# Designing a nanobody against acylphosphatase

The target is acylphosphatase from Synechococcus sp.

Target sequence: MSDRVRVHVWIRGRVQGVGFRAHTEAMALHAGVQGWVRNLRDGRVEAVFEGSPAAVEAMLRWCQQGSPGSVVEAIEQRSEPPEGLPTFEIRPTV

Starting nanobody: EVQLVESGGGLVQAGGSLRLSCVASGITSGIYAMAWYRQPPGNERDWVATIALTGPPYADSVKGRFTVSRDNAKNTLYLQMNSLEPEDTATYYCWDMINGIWGQGTLVTVSS

Predicted starting complex, target first:
């Protein structure tokens, strides 16, 4: 039984240009979560959180709030098999 | 208790430069997740820049003119502001992302 989960999220709202990605990185490093976050050219933020179930759940709860000045309108989530990601990083916009 | 104190604000002419400092006290793990925000008179608090491990991101309005940096030995976050414009007039706040704590702010006034 694996003690590691991976959740893929797509976040819609006023979530770009408001420090969202950097805040996500800080929270992930604090919580011990691996993965990545990036802006999408359609205006959404996309992220992957990989780690213990409790740590990933904490990240998902944080995403509902977002950074100061952000407005999170919707989050789509998908559970995925863990990849074994080694760090958390901000990736280029796509 | 974590406290954040901004300094370095003042009156400056357009085209000038200022360096803001934010000293954090009560932090035991160093400065690694902090940001600058600003509140222009009569407006909402806007994101300016964030210190981050993968490189600091900036709001489009300040990119190329402002630089954020840190000195972990002094628990201090800096904002170097160059090529200042009247539109940069605001109270500047530092913010601790992990603890959710704001400083009291330092006023920057840019005159034309």
């Amino acid at each position: 039984m694996s003690d590691r989960v991976r959740v893929h999220v797509w976040i819609r709202g006023r979530v770009q240009g408001v420090g969202f990605r950097a805040h996500t990185e800080a929270m992930a490093l604090h919580a011990g979560v691996q993965g990545w976050v990036r802006n999408l050219r359609d205006g959404r933020v996309e992220a992957v959180f990989e780690g213990s179930p409790a740590a990933v759940e904490a990240m998902l709860r944080w995403c509902q709030q977002g950074s100061p000045g952000s407005v999170v309108e919707a989050i789509e989530q998908r559970s995925e098999p863990p990849e074994g990601l080694p760090t958390f990083e901000i990736r280029p916009t796509v | 208790e974590v406290q954040l104190v901004e300094s370095g604000g003042g009156l400056v002419q357009a085209g000038g430069s200022l360096r803001l400092s934010c000293v954090a006290s009560g932090i035991t793990s160093g400065i690694y997740a902090m940001a600058w925000y600003r509140q222009p008179p009569g407006n909402e608090r806007d994101w300016v820049a964030t210190i981050a491990l993968t490189g600091p991101p900036y709001a489009d309005s300040v990119k190329g003119r402002f630089t954020v940096s840190r000195d972990n030995a002094k628990n201090t976050l800096y904002l170097q502001m160059n090529s200042l414009e009247p539109e940069d007039t605001a109270t500047y706040y530092c913010w601790d992302m992990i603890n959710g704590i704001w400083g009291q702010g330092t006023l920057v006034t840019v005159s034309s």

All structures and outcomes here are computed predictions, and none has been confirmed by experiment.

Round 1. Problem: The binder's Ile98 (numbered sequentially along the chain) lies in the CDR3 loop, against target His30. What does the swap I98H do? Solution: The variant is expected to be a weaker binder, so isoleucine stays. Histidine still touches His30, suggesting that this spot prefers a nonpolar side chain to a polar ring.

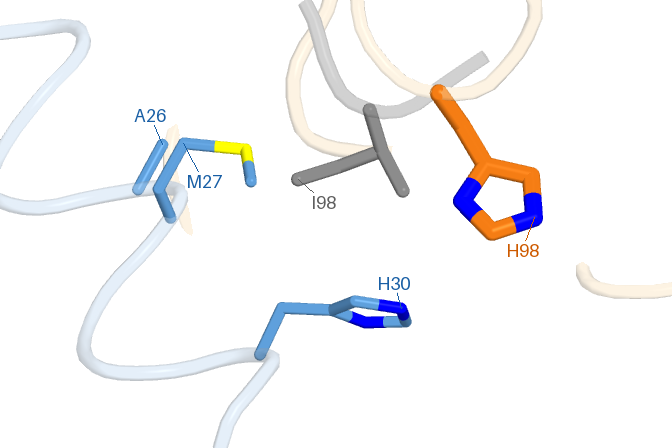
I98H near target Ala26, Met27 and His30, with the old side chain gray, the new one orange and target residues blue. These views use one predicted model apiece and draw its polar contacts as dashes; the text goes by what most predictions agree on, which may be fewer bonds.

Round 2. Problem: In CDR3, Met97 rests on target His23 and Ala26, while Gly100 makes no lasting contact. What follows from M97I with G100R? Solution: A stronger binder is expected, and both swaps enter the working design. Ile97 adds target Met27 to the old contacts, while Arg100 lies against target Gln65 and hydrogen-bonds to the Gly66 backbone. Binder Tyr37 and Trp95 also gain hydrogen bonds to His23. The wider footprint probably helps, though neither swap can be credited alone.

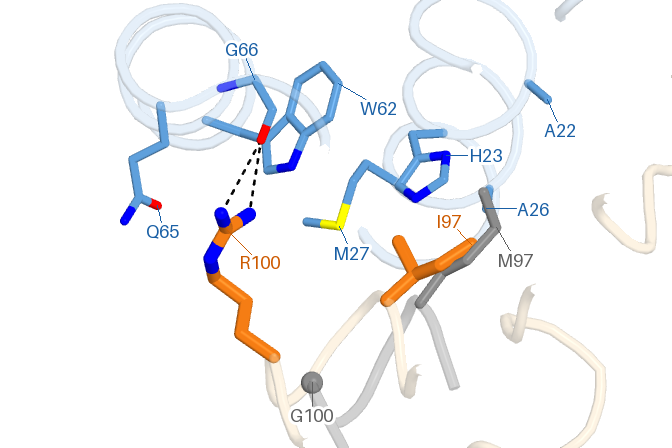
M97I and G100R with target His23, Ala26, Met27, Gln65 and Gly66.

Round 3. Problem: CDR3's Trp95 touches target His23 and Pro68, and its neighbor Ile97 covers target His23, Ala26 and Met27. How do W95N and I97E fare together? Solution: The pair is expected to give a much weaker binder and is dropped. The nanobody can no longer be placed reliably on the target. Losing a broad ring while bringing a charge onto a largely nonpolar patch may be responsible.

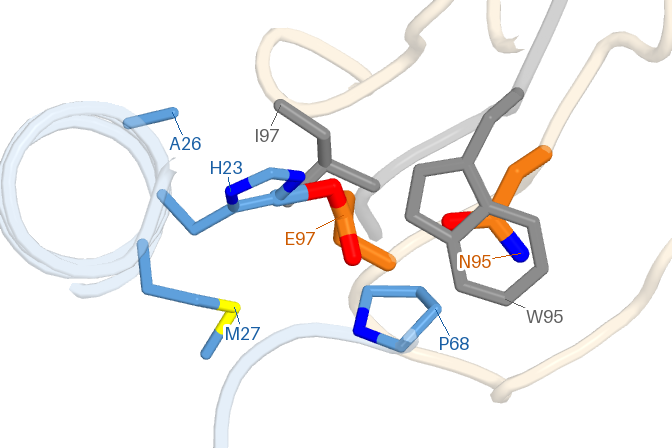
W95N and I97E with target His23, Ala26, Met27 and Pro68.

Round 4. Problem: Pro57 in CDR2 sits on the target helix at Ala22. What comes of P57N? Solution: This is expected to be a stronger binder and becomes the working design. Asn57 keeps the Ala22 contact, and binder Ala52 now meets target Ala26. Releasing proline's backbone constraint may let the loop settle against the helix.

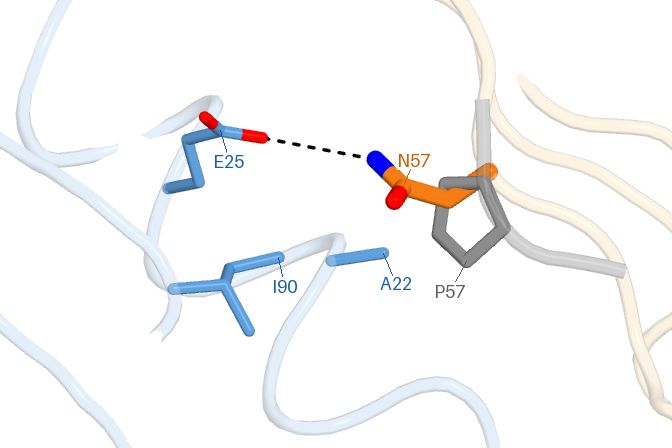
P57N beside target Ala22, Glu25 and Ile90.

Round 5. Problem: CDR1's Gly30 has no regular partner on the target, and CDR2's Leu53 only grazes target Leu29. What do G30S and L53G change? Solution: Predicted binding is about the same, and neither swap is kept. Ser30 finds no partner and Gly53 remains at the fringe of Leu29, so these side chains seem to matter little here.

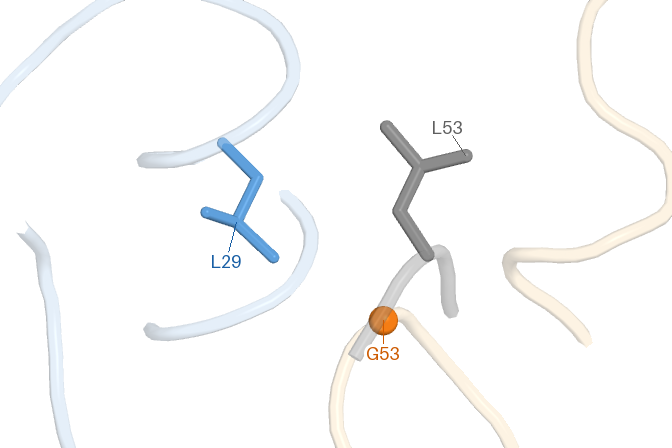
L53G beside target Leu29.

Round 6. Problem: Binder Ile97 spans target His23, Ala26 and Met27. Does moving its side-chain branch with I97L matter? Solution: The variant is expected to bind about equally well, and Ile97 remains. Leucine holds His23 and Met27 but loses Ala26, while binder Trp47 and Thr50 gain contacts on the same helix. A similar size and nonpolar character probably make it an adequate substitute.

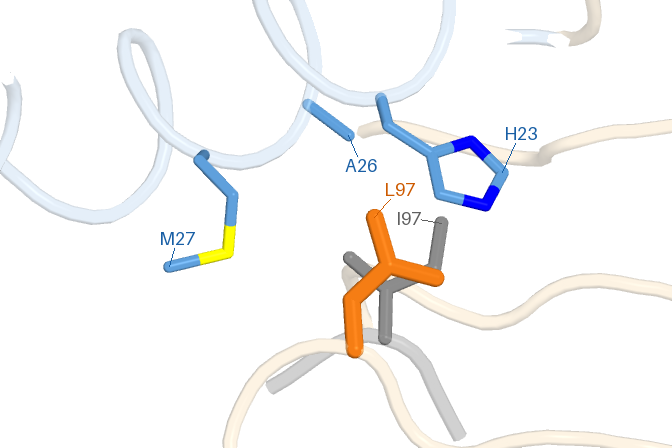
I97L against target His23, Ala26 and Met27.

Round 7. Problem: CDR2's Thr54 hydrogen-bonds to target Glu25 and touches Leu29, while binder Ile98 lies on target Met27 and His30. What happens with T54K and I98Q? Solution: Together they are expected to make a weaker binder, and both are discarded. Lys54 trades Glu25 for a hydrogen bond to the target's Phe88 backbone. Gln98 bonds to His30 but leaves Met27. Either loss could outweigh the new bonds.

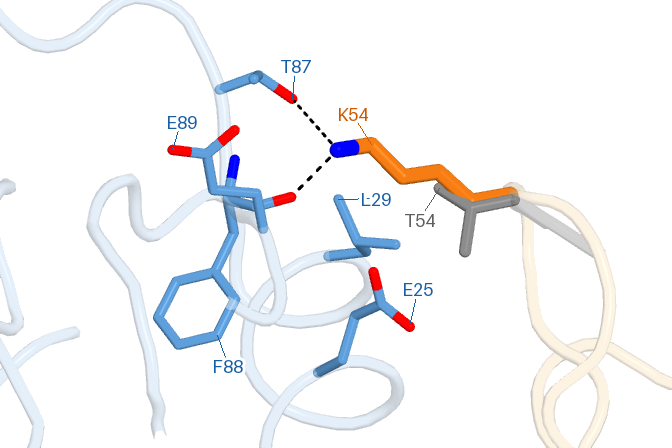
T54K near target Glu25, Leu29 and Phe88.

Round 8. Problem: Binder Asn57 rests on target Ala22. How does N57H compare? Solution: Little change in binding is expected, so asparagine stays. Histidine keeps Ala22, reaches target Ile90 and hydrogen-bonds to target Glu25. The contacts do not explain why these additions bring no gain.

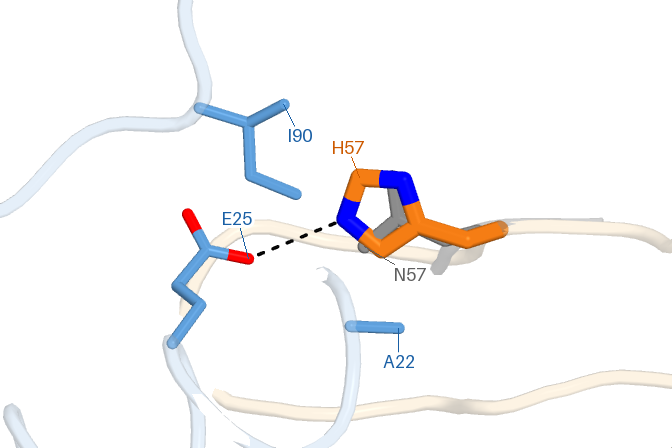
N57H with target Ala22, Glu25 and Ile90.

Round 9. Problem: CDR2's Thr50 touches target Ala22, and binder Ile97 meets target His23, Ala26 and Met27. What is the effect of T50Q plus I97Q? Solution: A far weaker binder is expected, and the working design stands. No dependable arrangement of the complex emerges. Crowding at position 50, a polar amide at 97, or both could be the cause.

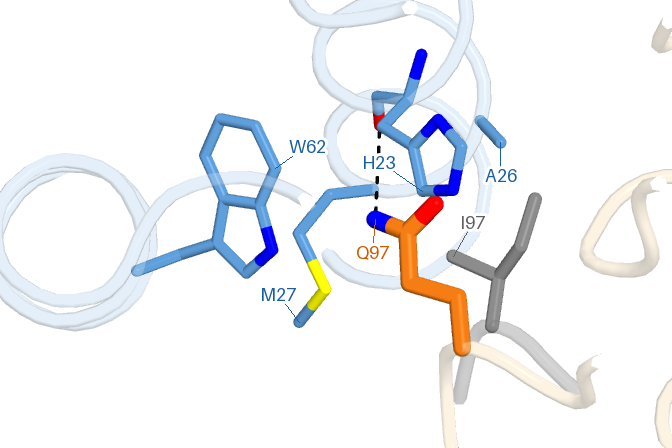
I97Q near target His23, Ala26, Met27 and Trp62.

Round 10. Problem: Binder Thr50, lying on target Ala22, carries a hydroxyl group. What if T50I replaces that group with hydrocarbon? Solution: The result is expected to be a weaker binder, so threonine is retained. Ile50 touches both Ala22 and target His23, yet the site may lack room for it or favor the hydroxyl.

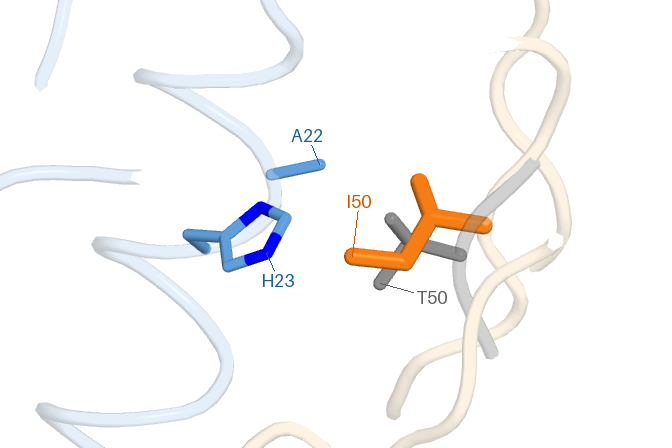
T50I beside target Ala22 and His23.

Round 11. Problem: Tyr32 in CDR1 hydrogen-bonds to target His30. Where does Y32D lead? Solution: It is expected to yield a stronger binder and joins the working design. Asp32 only brushes His30. Binder Ala33 and Trp47 gain contact with target Ala26 and Ala22, respectively, while binder Thr54 and Trp95 lose hydrogen bonds. A small shift in seating is possible, but the contacts offer no clear explanation.

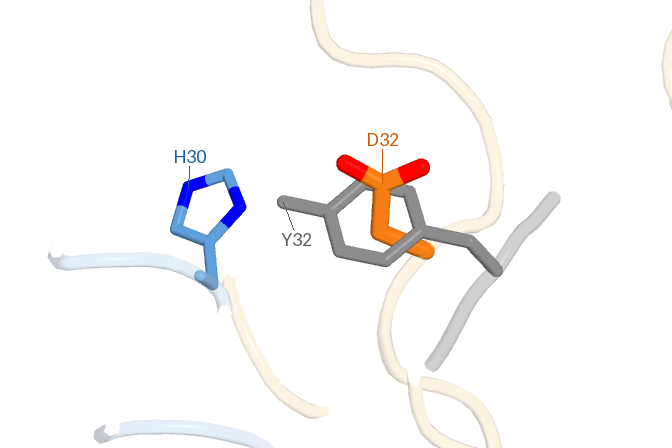
Y32D beside target His30.

Round 12. Problem: Binder Ile98 still leans on target Met27 and His30. What does I98Q do by itself? Solution: The expectation is a weaker binder, and the swap is set aside. Glutamine again hydrogen-bonds to His30 and gives up Met27. As with histidine at this position, a polar group seems a poor replacement for nonpolar packing.

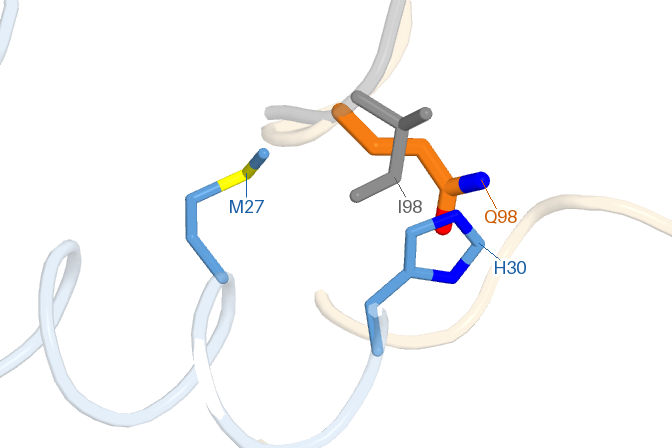
I98Q with target Met27 and His30.

Round 13. Problem: In CDR2, Thr54 now touches only target Leu29, and Gly55 has no consistent contact. How do T54D and G55R turn out? Solution: The design is expected to be a stronger binder, and both swaps carry forward. Asp54 has no stable partner, but Arg55 lies along target Glu25 and Leu29, forms a salt bridge with Glu25, and hydrogen-bonds to target Thr87 and the Phe88 backbone. Arginine's reach and positive charge appear to suit this site, although its effect cannot be separated from that of Asp54.

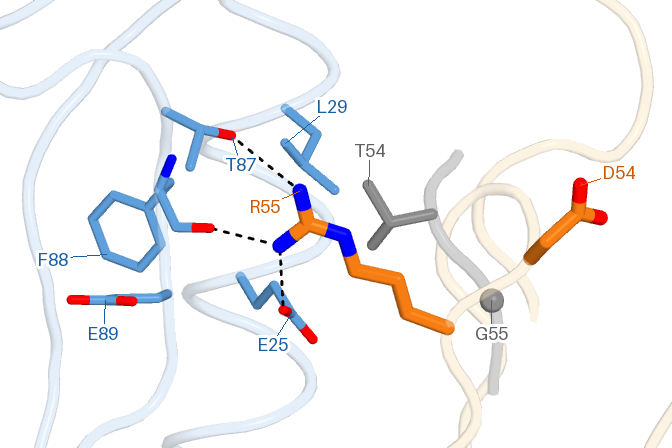
T54D and G55R with target Glu25, Leu29, Thr87 and Phe88.

Round 14. Problem: Binder Ile97 sits over target His23, Ala26 and Met27. What does I97W bring? Solution: Tryptophan is expected to make a much weaker binder and is not adopted. It keeps those contacts and extends to target Ser67 and Pro68, but the binder's framework Tyr37 loses its hydrogen bond to the Pro68 backbone. The bulky ring probably disturbs how the framework meets that loop.

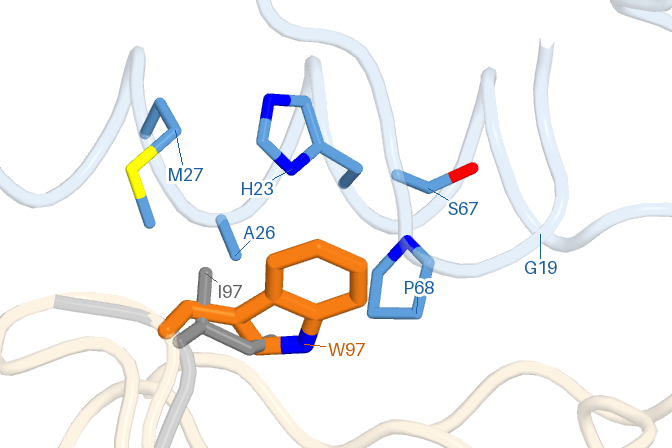
I97W among target His23, Ala26, Met27, Ser67 and Pro68.

Round 15. Problem: Binder Ile98 contacts target Met27 and His30, and binder Arg100 engages target Gln65 and the Gly66 backbone. What results from I98L with R100K? Solution: Expected binding holds roughly level, leaving the working design unchanged. Leu98 keeps the same partners, while Lys100 hydrogen-bonds to Gln65 instead of Gly66. Each swap preserves the side chain's character, which likely explains the tolerance.

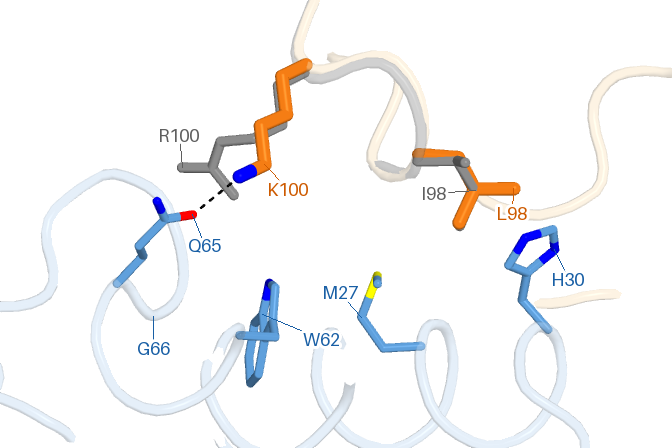
I98L and R100K with target Met27, His30, Gln65 and Gly66.

Round 16. Problem: Binder Thr50 remains against target Ala22. How does the interface respond to T50Y? Solution: A much weaker binder is expected, so Thr50 stays. Tyrosine adds target Ala26 and a hydrogen bond to target Glu25. However, binder Tyr37 loses its bond to target Pro68, binder Trp47 leaves target Val18, and binder Arg55 no longer lies along Glu25. The ring seems to wedge the surfaces apart.

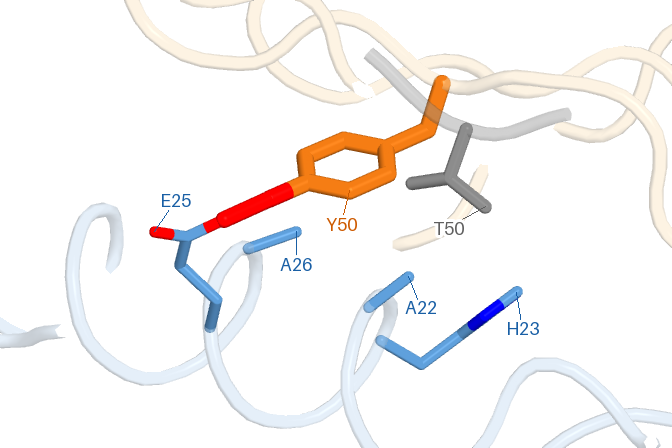
T50Y near target Ala22, His23, Glu25 and Ala26.

Round 17. Problem: Binder Asn57 touches target Ala22 and by now hydrogen-bonds to target Glu25. What about N57F? Solution: This variant is expected to be a weaker binder and is passed over. Phe57 contacts target Ala22, Glu25 and Ile90, while binder Arg55 loses target Leu29 and Thr87. Unlike asparagine or histidine, phenylalanine offers Glu25 no hydrogen bond, and it may also displace the arginine.

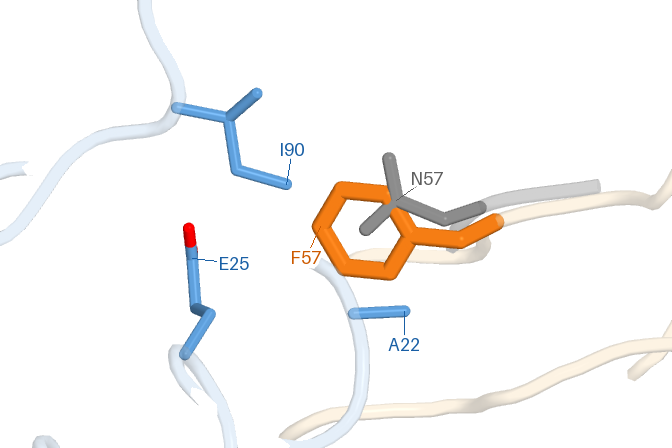
N57F beside target Ala22, Glu25 and Ile90.

Round 18. Problem: Binder Ile97 covers target His23, Ala26 and Met27, and binder Arg100 reaches target Gln65 and Gly66. What follows from I97R with R100G? Solution: The combination is expected to be a far weaker binder and is dropped. Arg97 bonds to His23 and touches Met27 and target Trp62, but Gly100 makes no lasting contact, and binder Tyr37 loses its bond to target Pro68. Both a partly buried charge and the lost loop contacts may contribute.

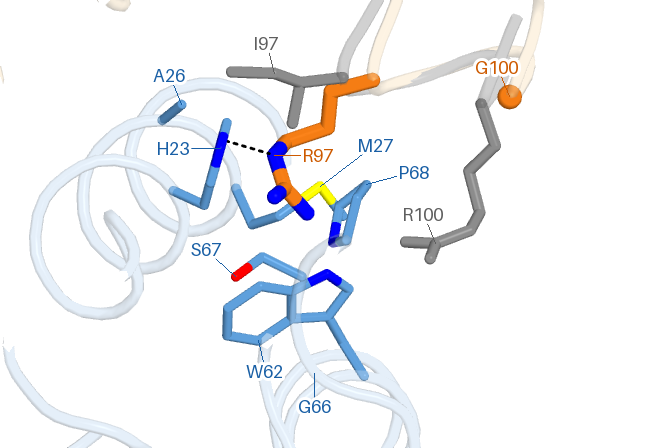
I97R and R100G with target His23, Met27, Trp62, Gly66 and Pro68.

Round 19. Problem: CDR3's Trp95 rests on target Pro68. What does W95Y do? Solution: Neither a stronger nor a weaker binder is expected, and tryptophan stays. Tyr95 also rests on Pro68, suggesting that either aromatic face can cover the proline ring.

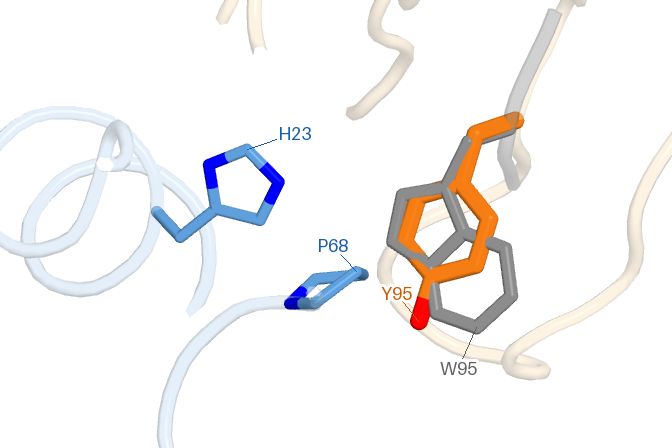
W95Y with target His23 and Pro68.

The best design is the working design from round 13, carrying Y32D, T54D, G55R, P57N, M97I and G100R. It is expected to be a far stronger binder than the starting nanobody, and its interface is predicted with confidence.

Final sequence: EVQLVESGGGLVQAGGSLRLSCVASGITSGIDAMAWYRQPPGNERDWVATIALDRPNYADSVKGRFTVSRDNAKNTLYLQMNSLEPEDTATYYCWDIINRIWGQGTLVTVSS

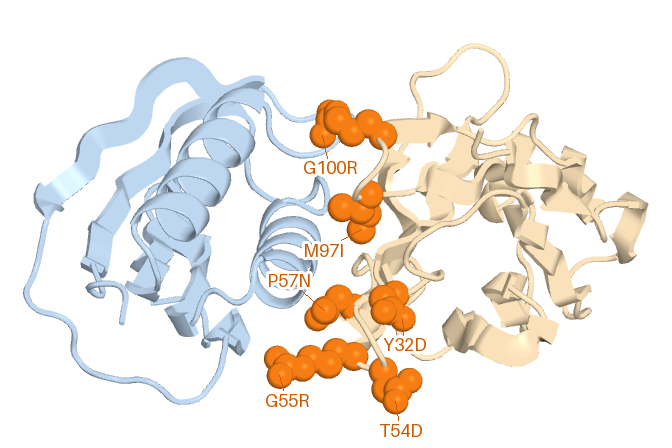
The final complex, with the target pale blue, the binder pale orange and side chains that differ from the start as orange spheres.

Along the target helix from Ala22 to His30, the predictions favor side chains of modest size. Isoleucine or leucine suits binder positions 97 and 98, and threonine at 50 outperforms every larger residue tried. Around target Glu25 they favor a hydrogen-bonding side chain at binder position 57, asparagine or histidine, along with Arg55, tested only together with Asp54. They also prefer aspartate to tyrosine at binder position 32, for unclear reasons.

On the target's loops, the favored designs use aromatic rings: binder Trp47 covers target Val18 and Gly19, while binder Tyr37, Trp102 and a tryptophan or tyrosine at 95 surround target Pro68. A long, positive side chain at binder position 100 reaches target Gln65.

The predictions argue against bulk at binder positions 50 and 97, polar residues at 98 and phenylalanine at 57. Polar or charged residues at 97 also look unfavorable, though they appear only in paired swaps. Added contacts alone are a poor guide: favor swaps that preserve the surrounding fit, especially the hydrogen bond from binder Tyr37 to the target's Pro68 backbone, whose loss repeatedly accompanies large predicted drops in binding.